# Editing a nanobody against the HPr-like protein Crh

The target was Crh, an HPr-like protein from Oscillospiraceae, or possibly one domain of it. The binding site combined two helical stretches with neighbouring loops.

Target sequence: MIRVKITDRNGLHARPAGLVTSIAQAYPGEVFLEKGHERCNAKNIFAVMALEAEYGDFVNVIACGKNSEKIEKEIEKAIQGFDEASSGERSF

Starting nanobody (VHH): QVQLQESGGGLVQAGGSLRLSCVASGRLSSSNLMVWFRQAPGKERKFVAAILGGTTVYAESVKGRFTISRDNAKNTVHLQMNSLKPEDTAVYYCHSFNFVTLPEYWGKGTQVTVSS

In silico complex, binder last:
């Protein structure tokens, strides 16, 4: 389990929610997102969006099974909008 | 290549209704998640409603008052807004995400103002 801050100003909706769901659906084990007392199946994009996780909120990412820490980290990157090209400057 | 254009915003008294439309310039498929967001002055953009296939989801603050619908033949998504309140005042944005091909698109927004 890892705790992730939502850094996307549009919250955990649309593109980040879709990327999270795609990663979760490819993982054989269960994957959950949790905000406060609400938990959802991360394999269901509607459930992810219904969580209403917004900019500045924290969510817990919970993967169950082999390589859970790796999948939790991949989901963190999707939530925070990081990609392989984001390490540089705006001049790209 | 998809461009989104919102329309239907305006000024309305509390308790009134508006219907927003979002027309896409390219073909939307059943894999396109269509989303309405809104942004009130000085606040972050907030989720309102989404539709994928025939399934819909709503923010708690609009459940029972707003209805999202999709007309694939006209390449259009609608947001029917009933029982409007002053707190619904915002710029409303149409958004599309295709989670098979991964591109996303945003409209320019349409202003909705609800007077008390």
């Amino acid at each position: 389990m890892i705790r992730v801050k939502i850094t996307d100003r549009n919250g955990l909706h649309a593109r980040p929610a879709g990327l999270v769901t795609s990663i979760a659906q490819a993982y054989p084990g269960e994957v959950f997102l949790e905000k406060g007392h609400e938990r959802c199946n991360a394999k269901n994009i509607f459930a992810v969006m219904a969580l209403e996780a917004e900019y500045g909120d924290f969510v817990n990412v919970i993967a169950c099974g082999k390589n859970s820490e790796k999948i939790e980290k991949e989901i963190e990157k999707a939530i925070q909008g990081f990609d392989e090209a984001s390490s540089g400057e705006r001049s790209f | 290549q998809v461009q989104l254009q919102e329309s239907g915003g305006g000024l309305v008294q509390a308790g009134g209704s508006l219907r927003l439309s979002c027309v896409a310039s390219g073909r939307l498929s059943s894999s396109n998640l269509m989303v309405w967001f809104r942004q009130a002055p000085g606040k972050e953009r907030k989720f309102v409603a989404a539709i994928l296939g025939g399934t819909t989801v709503y923010a708690e603050s609009v459940k029972g008052r707003f209805t999202i619908s999709r007309d694939n033949a006209k390449n259009t998504v609608h947001l029917q807004m009933n029982s409007l309140k002053p707190e619904d005042t915002a710029v409303y944005y149409c958004h599309s995400f295709n989670f098979v091909t991964l591109p996303e698109y945003w409209g320019k927004g349409t202003q909705v103002t609800v007077s008390s």

Numbering runs sequentially along each chain and follows no antibody scheme. All structures and outcomes here were computed, so experiments might show something different.

At the start, binder Leu33, Val35, Phe47 and Ala50 surrounded target Met49, while Leu52, Thr55 and Val57 of the binder's CDR2 loop met target Phe46. CDR3 covered target Ala14, Arg15 and Gly18. The framework also reached the target's loops, where binder Glu44 formed a salt bridge with target Arg9. Each design was made from the best so far, the incumbent, and compared with it.

## Leucine 33 to isoleucine, histidine 95 to valine

This design behaved as a severely compromised binder in the prediction. Binder Leu33 had touched target Met49, and His95 target Ala14. Both replacements branch near the backbone and may have fitted poorly, but no reliable pose emerged to show how.

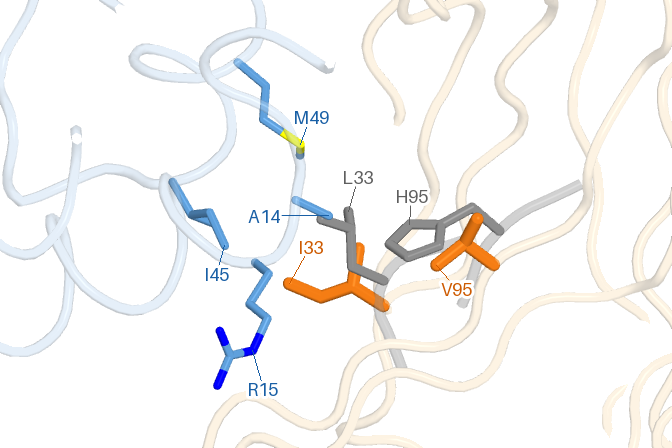
Leucine 33 to isoleucine and histidine 95 to valine, with old side chains gray, new ones orange, and target Ala14, Arg15, Ile45 and Met49 blue. Here and below, any dashes link polar atoms that lie close in one sampled model; the text follows the consensus of the predictions, so the two can differ.

## Phenylalanine 99 to leucine, glutamate 104 to methionine

With these edits, the binder's predicted hold loosened sharply, and its placement became uncertain. Binder Phe99 had only grazed target Ser22, whereas Glu104 had formed a salt bridge with target Arg15. Neutral methionine cannot replace that pairing, although this design did not separate the edits.

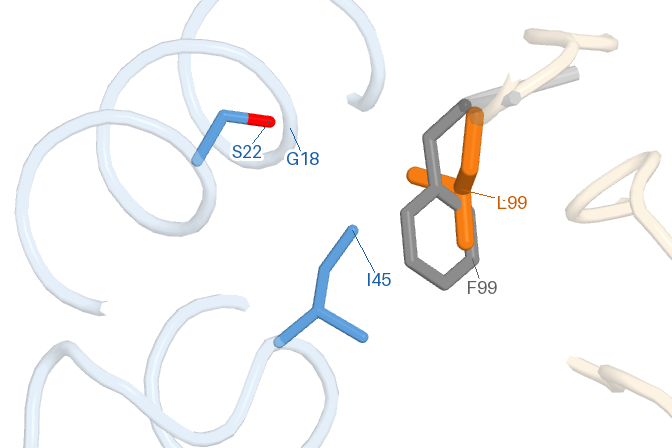
Phenylalanine 99 to leucine, near target Gly18, Ser22 and Ile45.

## Valine 57 to proline

The variant was predicted to lose much of its affinity. Binder Val57 had rested against target Phe46 and Ala50, and with proline no dependable complex was found. Proline restricts the backbone and lacks an amide hydrogen, so it may have distorted CDR2.

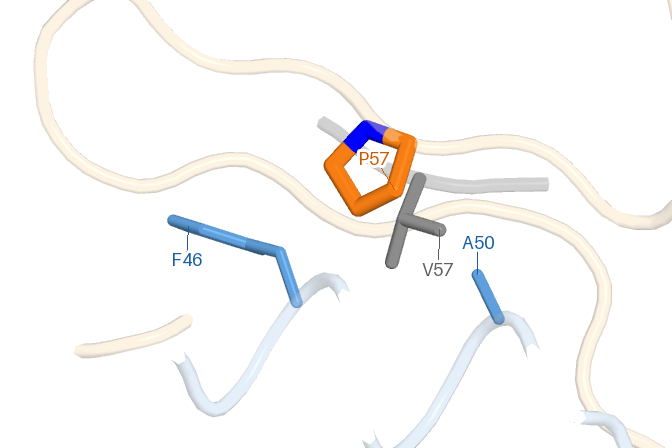
Valine 57 to proline, beside target Phe46 and Ala50.

## Glycine 54 to aspartate

The modelled design behaved much like the incumbent and was not kept. Neither residue at this CDR2 position made lasting contact with the target, so the added charge apparently had no partner.

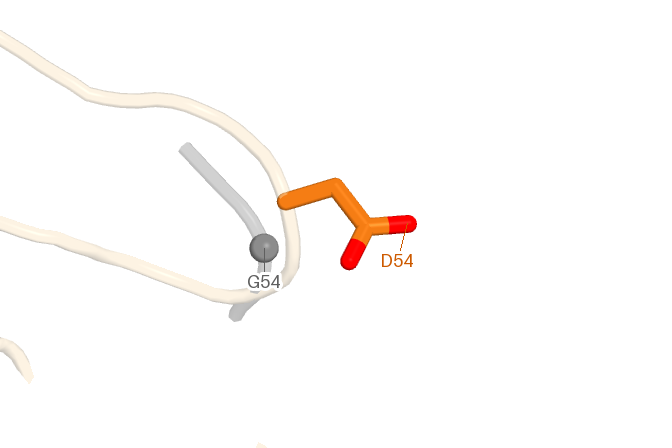
Glycine 54 to aspartate, with no target residue close enough to draw.

## Serine 30 to aspartate

With this edit, the predicted hold stayed about level, and the starting design remained the incumbent. Neither serine nor aspartate in this part of CDR1 engaged the target steadily.

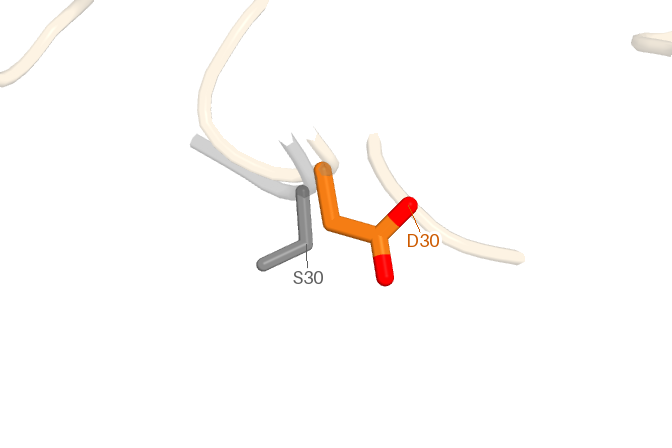
Serine 30 to aspartate, with no target residue within drawing range.

## Serine 30 to aspartate, threonine 55 to glycine

This variant gained predicted affinity, and both edits were carried forward. Binder Asp30 still had no steady partner. Binder Thr55 had leaned on target Phe46, which glycine merely brushed, while binder Val57 now reached target Met49. Since the aspartate alone had changed little, glycine was the likelier cause, perhaps letting CDR2 settle better.

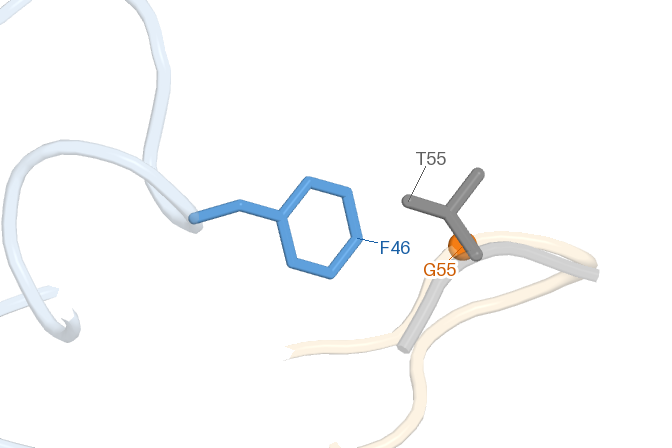
Threonine 55 to glycine, beside target Phe46.

## Leucine 102 to arginine, proline 103 to leucine

The design behaved as an improved binder in the computation and became the incumbent. Binder Arg102 kept the backbone hydrogen bond to target Arg15 and added contact with target Leu19, plausibly through the nonpolar stem of its long side chain. Binder position 103 had no steady contact before or after, but removing proline could have relaxed the loop, so either edit may have helped. The gain came although binder Glu60 now lay near the like charge of target Glu52.

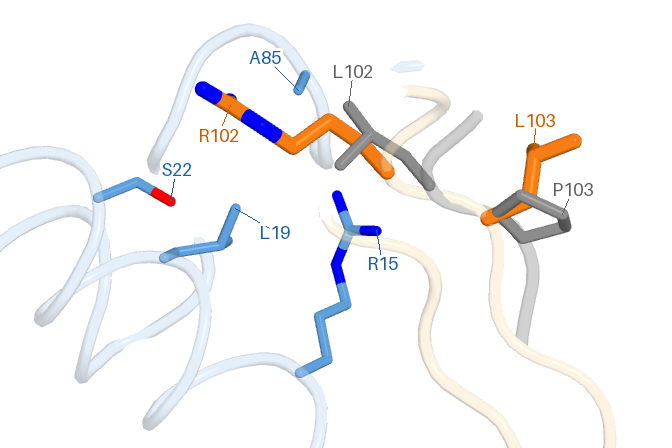
Leucine 102 to arginine and proline 103 to leucine, with target Arg15, Leu19, Ser22 and Ala85.

## Glycine 55 to threonine, arginine 102 to glycine

With this pair, the modelled hold loosened greatly. Binder Thr55 again lay against target Phe46. Binder Gly102 kept the backbone bond to target Arg15, which needs no side chain, but lost target Leu19. Either edit could have been costly, and a contact gained between binder Lys46 and target Glu54 did not compensate.

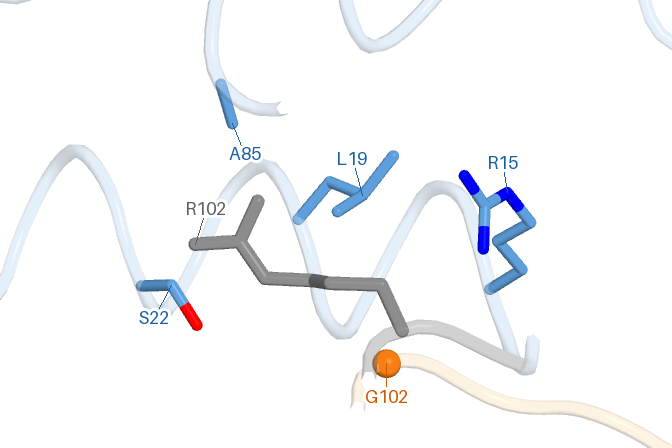
Arginine 102 to glycine, near target Arg15 and Leu19.

## Glycine 55 to methionine, valine 57 to phenylalanine

Predicted affinity fell steeply in this variant. Both new side chains met target Phe46, but binder positions 57 and 33 lost target Met49. Binder Phe37 shifted from target Asn10 and Ala14 to Met49, and binder Lys46 gained a salt bridge with target Glu54. Such widespread change suggested that the added bulk had displaced the binder.

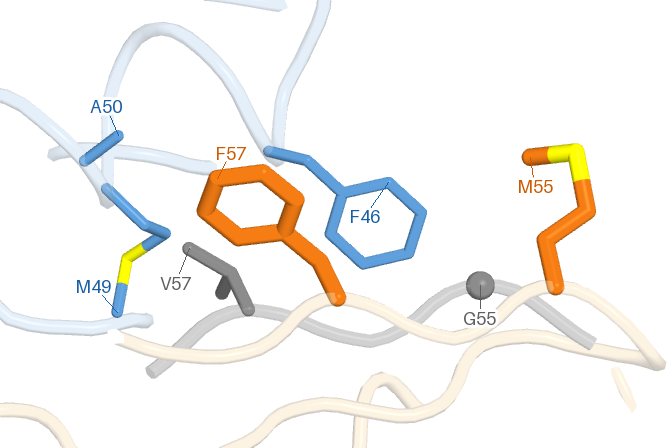
Glycine 55 to methionine and valine 57 to phenylalanine, with target Phe46, Met49 and Ala50.

## Serine 29 to threonine

This design was modelled as roughly equivalent to the incumbent, which stayed. Neither residue held a steady target contact, so threonine's extra methyl group presumably had nothing to cover.

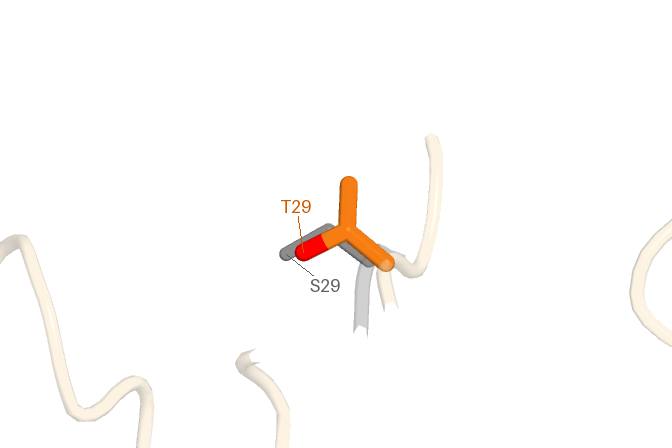
Serine 29 to threonine, with no target residue near enough to show.

## Glycine 55 to leucine

With leucine present, the computed hold weakened drastically. Binder Leu55 pressed on target Phe46, and binder Arg45 reached target Asn10, but binder Leu33 and Val57 both lost target Met49. Leucine ordinarily suits an aromatic neighbour, yet here it may have propped the surfaces apart.

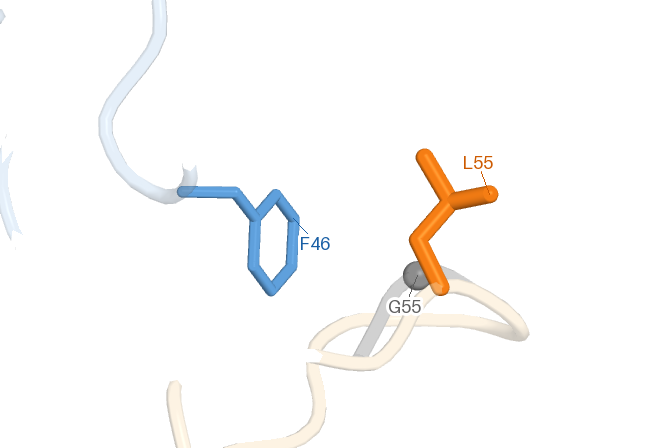
Glycine 55 to leucine, beside target Phe46.

## Valine 35 to isoleucine, alanine 59 to asparagine

The variant was predicted to lose affinity. Binder Ile35 retained valine's contacts with target Ala14 and Met49, and Asn59 hydrogen-bonded to target Glu52, which alanine had only skimmed. However, binder Leu33 lost target Ala14 and Met49, and binder Phe97 also lost Ala14. The disturbed packing may have outweighed the new bond, though neither edit was tested alone.

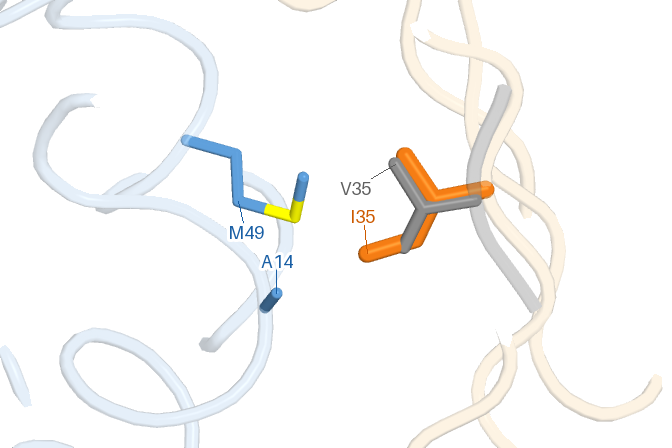
Valine 35 to isoleucine, with target Ala14 and Met49.

## Phenylalanine 97 to isoleucine

The design behaved about like the incumbent in the prediction and was not adopted. Binder Ile97 kept target Ala14 and Arg15 while trading target Gly18 for Phe92. Binder Glu104 regained its salt bridge with target Arg15, but binder His95 lost target Ala14 and binder Arg102 lost target Leu19. Gains and losses apparently balanced.

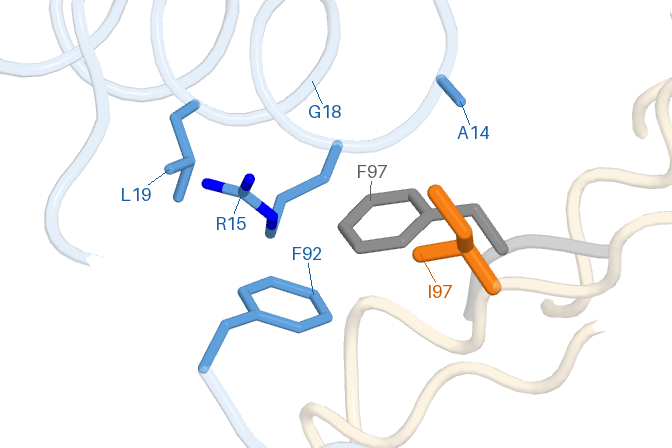
Phenylalanine 97 to isoleucine, among target Ala14, Arg15, Gly18, Leu19 and Phe92.

## Glycine 55 to threonine

With threonine restored, the predicted hold loosened. Binder Thr55 recovered its contact with target Phe46, while binder Val57 lost target Met49. This lone reversal supported glycine as the source of the earlier gain: fuller contact with target Phe46 from this position seemed to cost more than it gave.

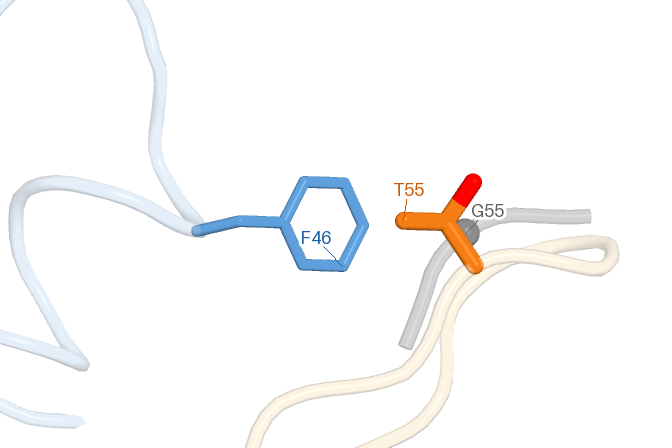
Glycine 55 to threonine, next to target Phe46.

## Phenylalanine 99 to leucine

This variant gained computed affinity and became the incumbent. By now binder Phe99 lay against target Gly18 and Ile45, and leucine kept only Gly18. A smaller side chain may have fitted the helix more easily, but the contacts alone did not explain the gain. The result also cast suspicion on glutamate 104 to methionine in the earlier pairing, although the background had since changed.

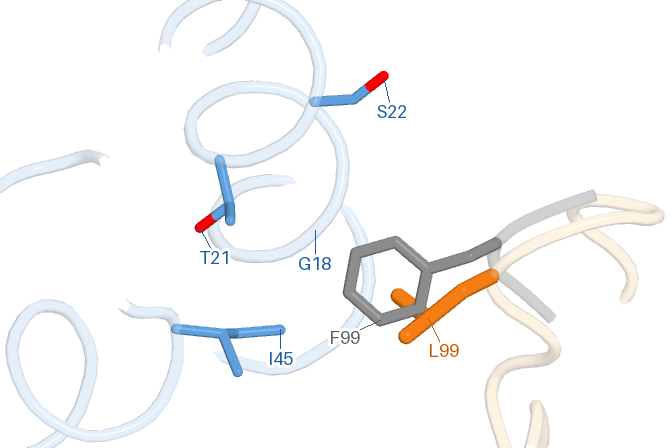
Phenylalanine 99 to leucine, with target Gly18, Thr21, Ser22 and Ile45.

## Valine 57 to isoleucine, leucine 99 to isoleucine

The modelled design behaved as a compromised binder. Binder Ile57 kept target Phe46 and Ala50 but lost target Met49, as did the binder's own Ala50. Binder Ile99 left target Gly18 and scarcely reached target Ile45. Both edits preserved hydrophobicity, so shape probably mattered at one or both positions.

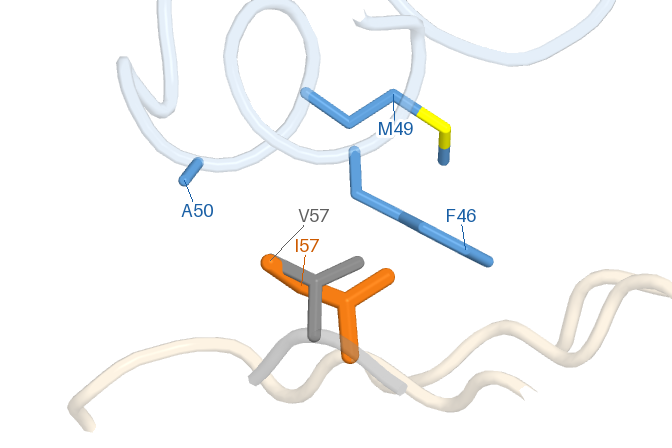
Valine 57 to isoleucine, beside target Phe46, Met49 and Ala50.

## Arginine 102 to serine, glutamate 104 to tyrosine

With these edits, the expected hold slackened. Binder Ser102 lacked the backbone bond to target Arg15 and only grazed target Leu19. Binder Tyr104 still lay against target Arg15 but offered no opposite charge. Either loss could have weakened the grip of CDR3 on this helix.

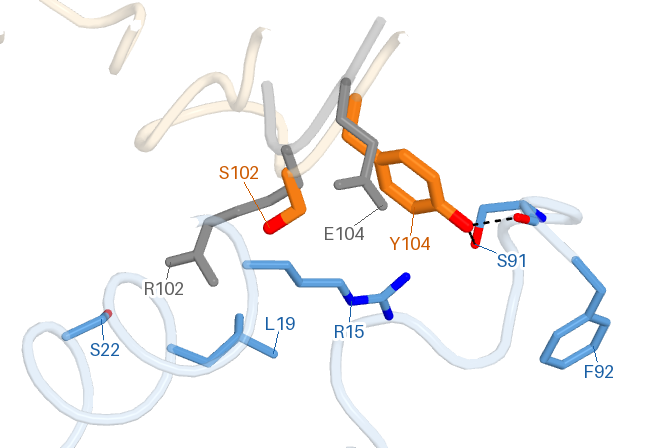
Arginine 102 to serine and glutamate 104 to tyrosine, near target Arg15, Leu19 and Phe92.

## Threonine 56 to proline, phenylalanine 97 to tryptophan

The variant lost a great deal of predicted affinity. Binder Pro56 gave up threonine's faint contact with target Phe46, while Trp97 kept target Ala14 and Arg15 and added Leu19. Binder Leu33 moved from target Met49 to Ile45, and target His13 lost binder Phe47 while gaining a hydrogen bond from binder His95. The larger ring, the stiffer backbone or both may have shifted the interface.

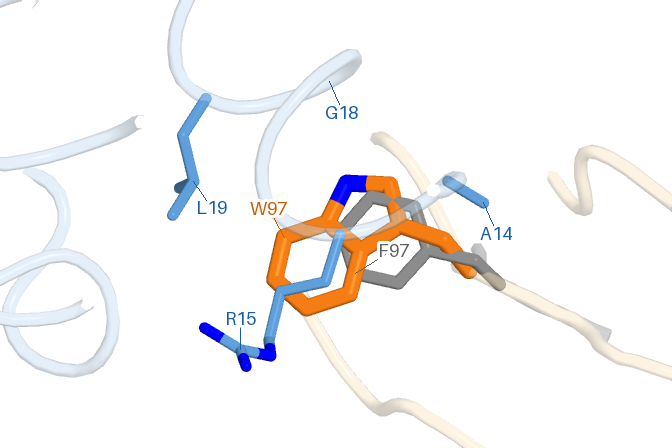
Phenylalanine 97 to tryptophan, with target Ala14, Arg15, Gly18 and Leu19.

## The final design

The best design carried serine 30 to aspartate, threonine 55 to glycine, phenylalanine 99 to leucine, leucine 102 to arginine and proline 103 to leucine. It was predicted to be a far better binder than the start, with a confidently modelled interface.

Final sequence: QVQLQESGGGLVQAGGSLRLSCVASGRLSDSNLMVWFRQAPGKERKFVAAILGGGTVYAESVKGRFTISRDNAKNTVHLQMNSLKPEDTAVYYCHSFNLVTRLEYWGKGTQVTVSS

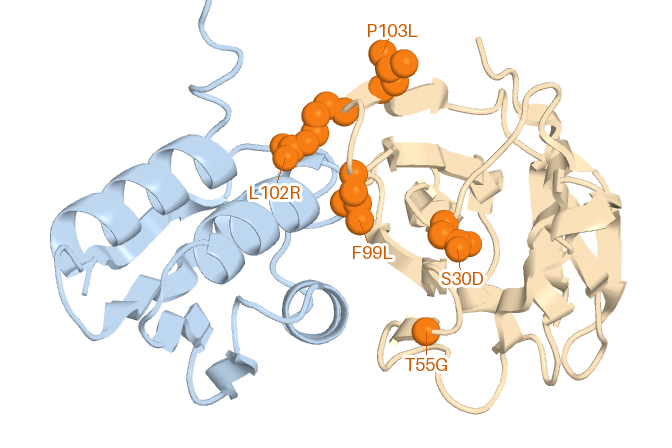
The whole final complex, with the target pale blue, the binder pale orange and side chains that differ from the start as orange spheres.

## What this target wants from a binder

The predictions favored a closely fitted hydrophobic surface around target Phe46 and Met49, supplied by binder Leu33, Val35, Phe47, Ala50, Leu52 and Val57. Beside it, binder position 55 did best as glycine. Threonine and leucine each fared worse there, as did a paired design with methionine.

Along the target helix bearing Arg15, they favored leucine at binder position 99 and a hydrophobic residue at 97, where phenylalanine and isoleucine were comparable. Binder Arg102, introduced with Leu103, combined a backbone bond to target Arg15 with enough length to reach target Leu19. Glutamate at binder position 104 appeared worth keeping beside the positive Arg15.

The framework completed the interface, although its contact residues were never varied. Aromatic binder residues Phe37, Phe47 and Trp106 covered target Asn10 and His13, while binder Glu44, Lys46 and Glu60 met target Arg9, Glu54 and Glu52, respectively.

The predictions disfavored designs that put proline or extra bulk at binder positions 55 to 57, or disturbed the packing around target Met49, even when new polar contacts appeared. Single edits away from the interface, at binder positions 29, 30 and 54, made little difference.